# Designing a minibinder against a bacterial DUF892 family protein

Target, a bacterial DUF892 family protein: MHDRHREHGPEKSAEAVSGIVKLRKMAEHWISHNEEHARAYRLWASRAREAGCEEPGEILEEIASEIAEQNERFMKIIHIIDSADRAD

Starting binder: SEASDRKARILARAVALLLSLLVENAALTGDEEEALAMAQEFQADLDASPDDSDMMRRIRRSTRSAIRRLRVLIRAVRRASGGSGSESSSQ

Folding the sequences together gives this model.
């Protein structure tokens, strides 16, 4: 008995599927985390400007915008992962 | 198969991009310790897997790189925050 056939089925291994699910959850958690940061920076930016601190207000708003752009990049990566994971 | 290979390459690239973005974002927000814990949990999952494909080796490598970068950042932040007037003896 030489070669037991080993069908390379299209099925994913259970561990590969688990890793993808965890990775997606990590990214979604981080997006939510960033949304909280962006809201805080925008609130601080608004308060700084009300206090007459224009330059700190602008910097805080810029940081909030950068975080939002990062979240868009996280979302694009999640869409790539979801596309690669569809094997039905 | 070609579809399976393309899927594997896409996934490895997506993971590498995600980890790089995690490091960059954590430095922006000051969340390097939280990002490190997250990356280490992922590394533990990867180490528990018996999958030794080229894809998995690349993902493990990207994860190790992210962890190293986060540790460097955390150390730099701690020196800047707590090292004034004191010297030596970092971890």

Every structure and outcome here was computed, and none has been confirmed by experiment.

## Helix 1 along the target's Q70 to I81

E24W+S49T yielded a binder predicted to grip the target less firmly than the parent sequence, the best design so far and here the starting one. The binder's E24 had formed a salt bridge with the target's R73, whereas tryptophan only grazed nearby Q70. In a binder loop, T49 leaned more fully on the target's E15 than serine had, but binder L28 lost the target's I67. Neither change could be blamed individually, and both were dropped.

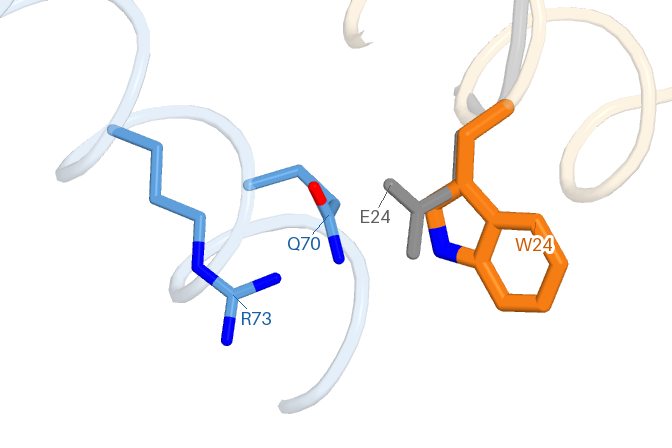
E24W near the target's Q70 and R73, with the old side chain gray, the new one orange and target residues blue. Each close-up shows one of several predicted models, with close polar atoms joined by dashes; only those that persist from model to model count as bonds in the text.

Consider L21R+M38P. Predicted affinity fell, and the binder could not be placed reliably. Its L21 had rested against the target's R73 and F74, and its M38, in helix 2, against the target's M26 and W30. Arginine might be repelled by R73 and proline tends to disrupt helices, but without a trustworthy structure these remained guesses.

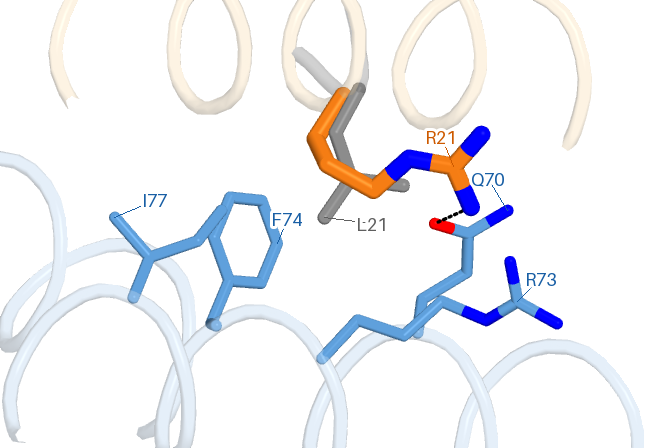
L21R with the target's Q70, R73, F74 and I77.

All told, the L21A variant was predicted to bind more weakly. Alanine still touched the target's F74 but no longer reached R73, and binder E34 lost its hydrogen bond to the target's H33. This lone change suggested that position 21 needed leucine's reach to cover the ring of F74 and the greasy stem of R73.

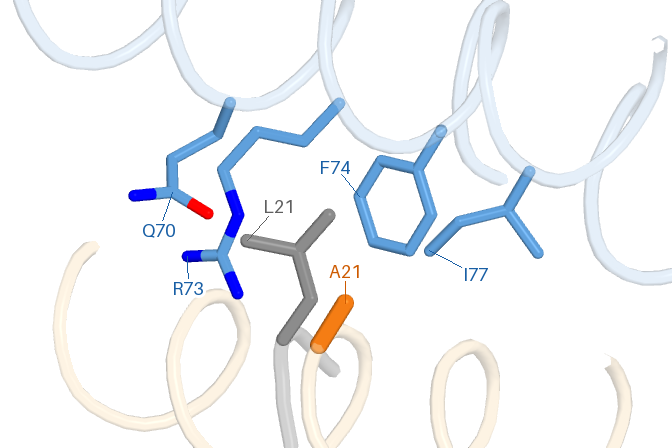
L21A with the target's Q70, R73, F74 and I77.

L21K+M38I gave a binder with a looser predicted grip than the parent sequence. Lysine kept the contact with the target's F74 but brought a positive charge close to R73, while isoleucine preserved methionine's contacts with the target's M26 and W30. Extra packing appeared elsewhere, though binder E34 again lost its hydrogen bond. Repulsion was a plausible cause, but M38I could have contributed.

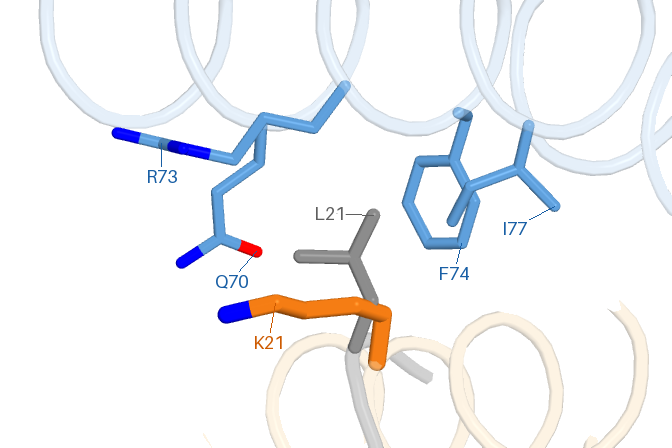
L21K with the target's Q70, R73, F74 and I77.

With A14S+L17I, predicted affinity was neither raised nor lowered appreciably. Binder position 14 still lay against the target's I81, and position 17 against its I77. Serine is nearly as small as alanine and isoleucine as greasy as leucine, which probably explained the tolerance. The starting design remained the parent sequence.

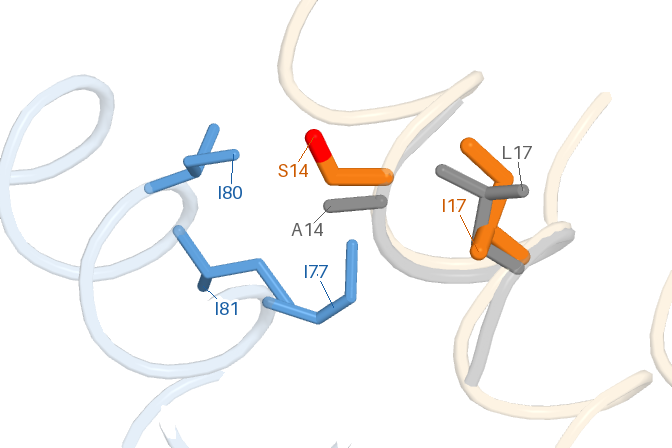
A14S+L17I with the target's I77, I80 and I81.

## The end of helix 1, between the target's W30 and E66

The N25S variant was predicted to bind far more strongly. The binder's asparagine had hydrogen-bonded to the target's W30 and N34 and rested on F74. Serine kept all of this and also packed against W30, as did neighboring binder A26. The shorter side chain probably let the helix settle closer to the tryptophan without giving up its polar partners. This design became the parent sequence.

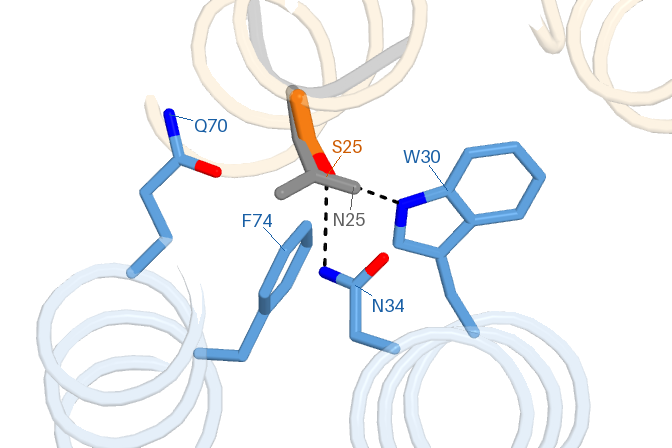
N25S with the target's W30, N34, Q70 and F74.

E24L+L28W yielded a binder expected to hold the target far less firmly. Leucine at 24 gave up the salt bridge to the target's R73 and found no lasting partner. Binder L28 had lain against the target's E66 and I67, which tryptophan merely brushed. The large ring may have fitted that surface poorly, although its effect could not be separated from that of E24L.

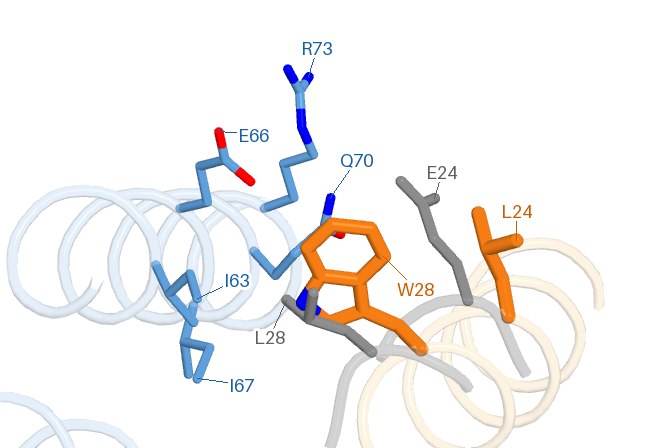
E24L+L28W with the target's I63, E66, I67, Q70 and R73.

## Helix 2 by the target's L23, and the binder's tail

Consider F42Y, which left predicted affinity about where it was. The binder's phenylalanine had packed against the target's L23. Tyrosine did too, added contacts with G19 and K22, and hydrogen-bonded to the backbone of G19. A new hydrogen bond can merely replace one made to water, which may be why the richer contacts brought no gain. The change was not kept.

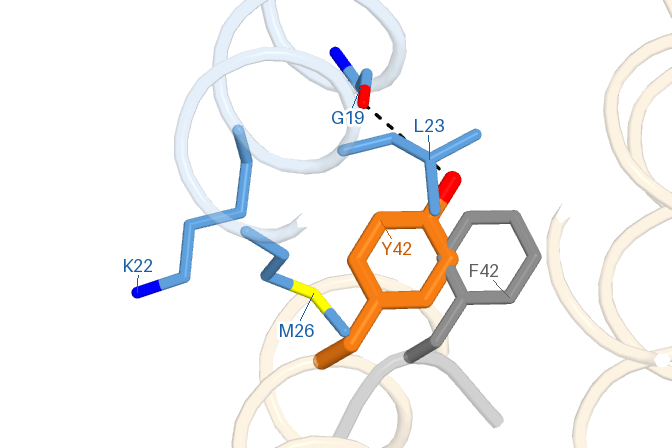
F42Y with the target's G19, K22, L23 and M26.

Overall, the S89A variant was predicted to bind much like the parent sequence. Neither serine nor alanine in the binder's tail made lasting contact with the target, so there was little to alter. Binder P50 picked up a contact with the target's E15, to no evident benefit, and S89 stayed.

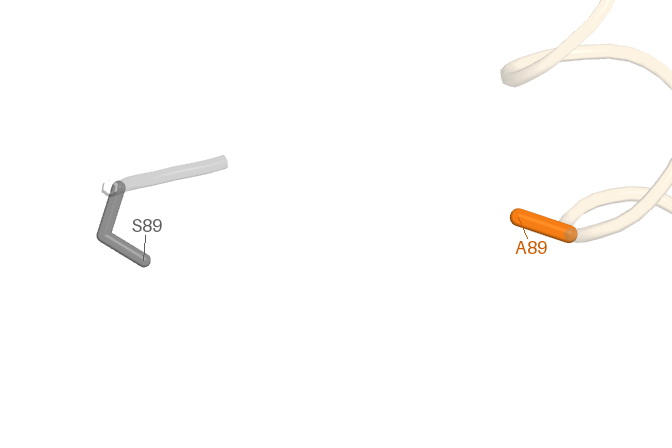
S89A, with the old binder laid onto the new pose and no target residue close enough to draw.

## Helices 1 and 2 around the target's R73, K22 and W30

L21S+E24R produced a binder with a far weaker predicted grip. Binder L21 had by now spanned the target's Q70, R73 and F74. Serine hydrogen-bonded to R73 but packed only on F74, while arginine at 24 lost the salt bridge and just skimmed Q70. Binder A14 also left the target's I81. The result echoed L21A, hinting that a hydrogen bond was a poor substitute for leucine's bulk, though E24R may have contributed.

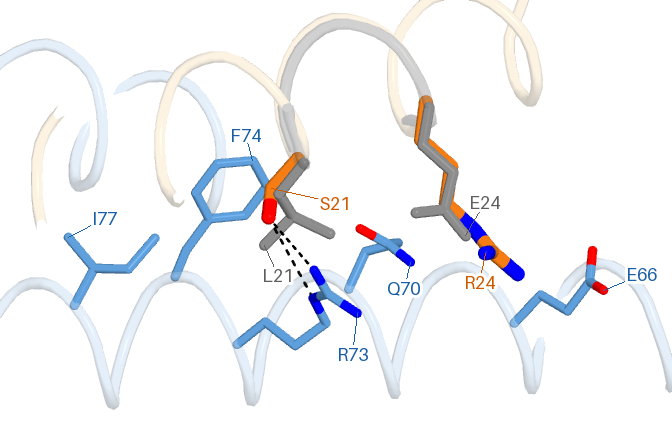
L21S+E24R with the target's E66, Q70, R73, F74 and I77.

For A26L+D45E, predicted affinity dropped steeply, and no dependable complex emerged. Binder A26 had sat against the target's W30, and binder D45 had formed a salt bridge with the target's K22. Glutamate retains that negative charge, so crowding of W30 by leucine seemed the likelier problem, but no structure or single change confirmed it.

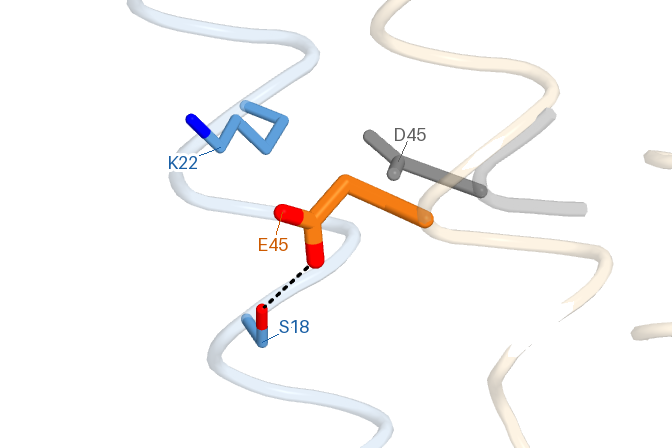
D45E with the target's S18 and K22.

All told, the D31E+A35R variant was predicted to bind far more weakly, again with its placement uncertain. Binder D31 had touched the target's W30 and hydrogen-bonded to H33 and H37, while binder A35 lay against W30. Arginine may have been too large for alanine's place beside that ring, though this pair alone could not show which change was responsible.

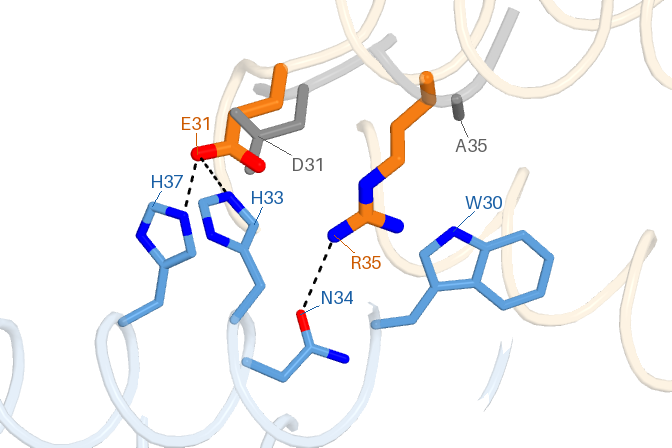
D31E+A35R with the target's W30, H33, N34 and H37.

## Helix 1 from the target's A84 to its R73

K7R+E24R yielded a binder predicted to grip about as firmly as the parent sequence. Binder K7 had touched the target's D85 and formed a salt bridge with D88, whereas arginine lay against A84. At position 24, attraction to the target's R73 gave way to a close approach of like charges. Neither salt bridge therefore looked essential, which pointed toward L21S as the main cost in L21S+E24R. These changes were not carried forward.

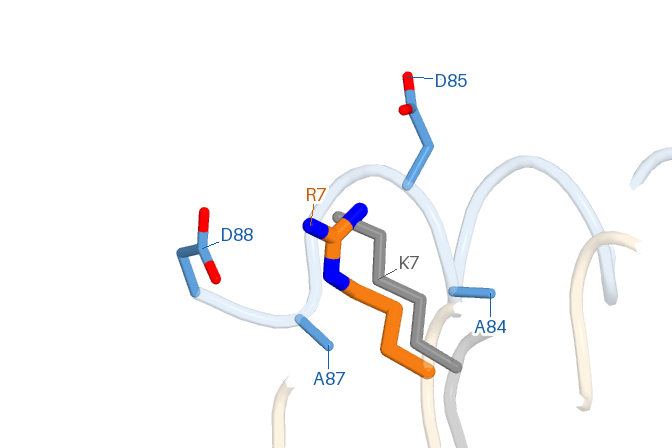
K7R with the target's A84, D85, A87 and D88.

Consider L11Y+L21F, for which modelled affinity was sharply lowered. Binder L11 had packed on the target's I81 and A84. Tyrosine kept I81, left A84, and reached I20 and L23, hydrogen-bonding to the backbone of I20. Phenylalanine at 21 kept the target's R73 and F74 and traded Q70 for I77. These ample contacts did not explain the loss, though the rigid rings may have fitted less comfortably than leucines.

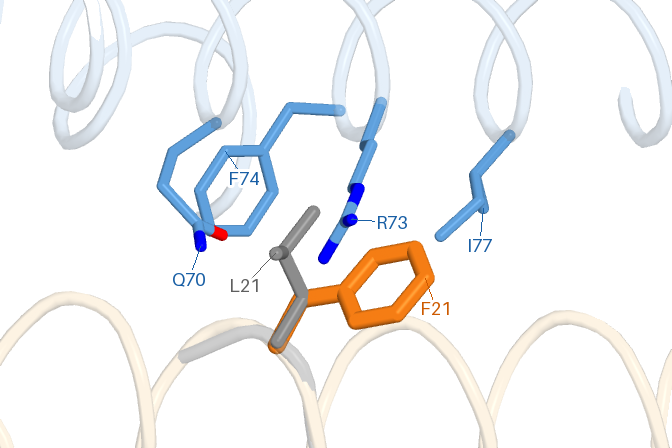
L21F with the target's Q70, R73, F74 and I77.

On balance, the K7Q+I59L variant was predicted to bind more strongly. Glutamine gave up lysine's contacts with the target's D85 and D88, instead resting on A84 and hydrogen-bonding to its backbone. In binder helix 3, I59 had made no lasting contact, but leucine reached the target's G19 and I20. Either gain might have outweighed the lost salt bridges, including that between binder D45 and the target's K22. Both changes joined N25S in the parent sequence.

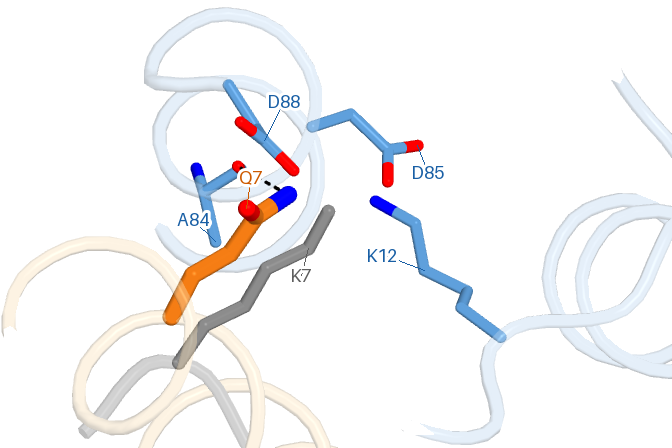
K7Q with the target's K12, A84, D85 and D88.

## The start of helix 2 at the target's H33 and H37

D31E+E34R yielded a binder with a firmer predicted grip, and both changes were kept. The longer glutamate at 31 preserved aspartate's interactions with the target's W30, H33 and H37 and added packing against H37. Binder E34 had touched only the target's W30, whereas arginine also lay against H33 and hydrogen-bonded to it. Fuller coverage of these rings may have helped, though contacts also shifted along helix 1 and neither change was tested alone. Finding D31E acceptable here made A35R the likelier cause of the earlier loss.

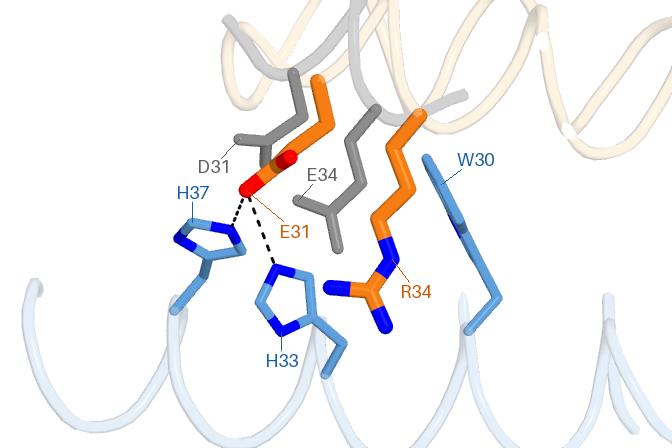
D31E+E34R with the target's W30, H33 and H37.

## The interface as a whole

The best design carried K7Q+N25S+D31E+E34R+I59L. It had a confidently modelled interface and was predicted to bind far more strongly than the starting binder.

Final binder: SEASDRQARILARAVALLLSLLVESAALTGEEERALAMAQEFQADLDASPDDSDMMRRLRRSTRSAIRRLRVLIRAVRRASGGSGSESSSQ

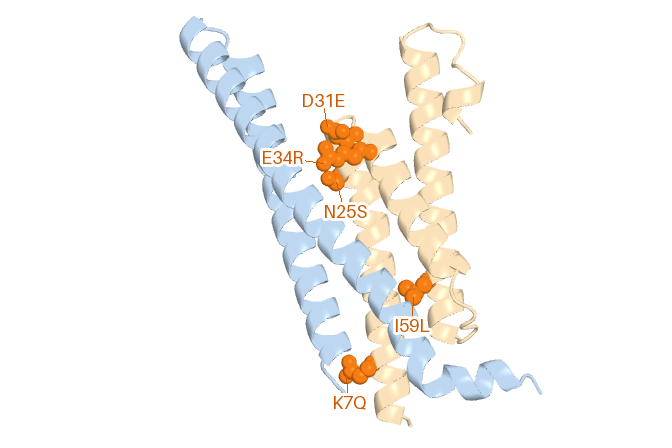
The whole final complex, with the target pale blue, the binder pale orange and side chains that differ from the start as orange spheres.

The predictions favored a greasy face on binder helix 1, with L11, A14, V15, L17, L18 and L21 covering the target's I20, L23, F74, I77 and I81, and L28 lying against its I67. Position 21 appeared to need leucine: every design replacing it fared worse, although only alanine was tested alone. Conservative changes at 14 and 17 were tolerated.

Around the target's W30, the predictions favored small side chains close in and longer polar ones at the rim. Serine at binder position 25 gave the only large gain traceable to a single change, and alanines at 26 and 35 accompanied it, with L22 and M38 also against the ring. The binder's E31 and R34 together suited the target's H33 and H37.

Farther out, binder position 42 accepted phenylalanine or tyrosine against the target's L23, and acidic E41 and D45 paired with its K22. Q7 and L59 were favored as a pair, although in the final model Q7 had moved to the target's A87 and L59 made no clear contact. The salt bridges from binder positions 7 and 24 appeared dispensable.

The predictions argued most directly against shrinking binder L21. With less certainty, since these changes came in pairs, they disfavored positive charge at 21, bulk at 26 or 35, large rings at 11, 21 or 28, and proline at 38. Close fit seemed to matter more to this target than simply adding contacts.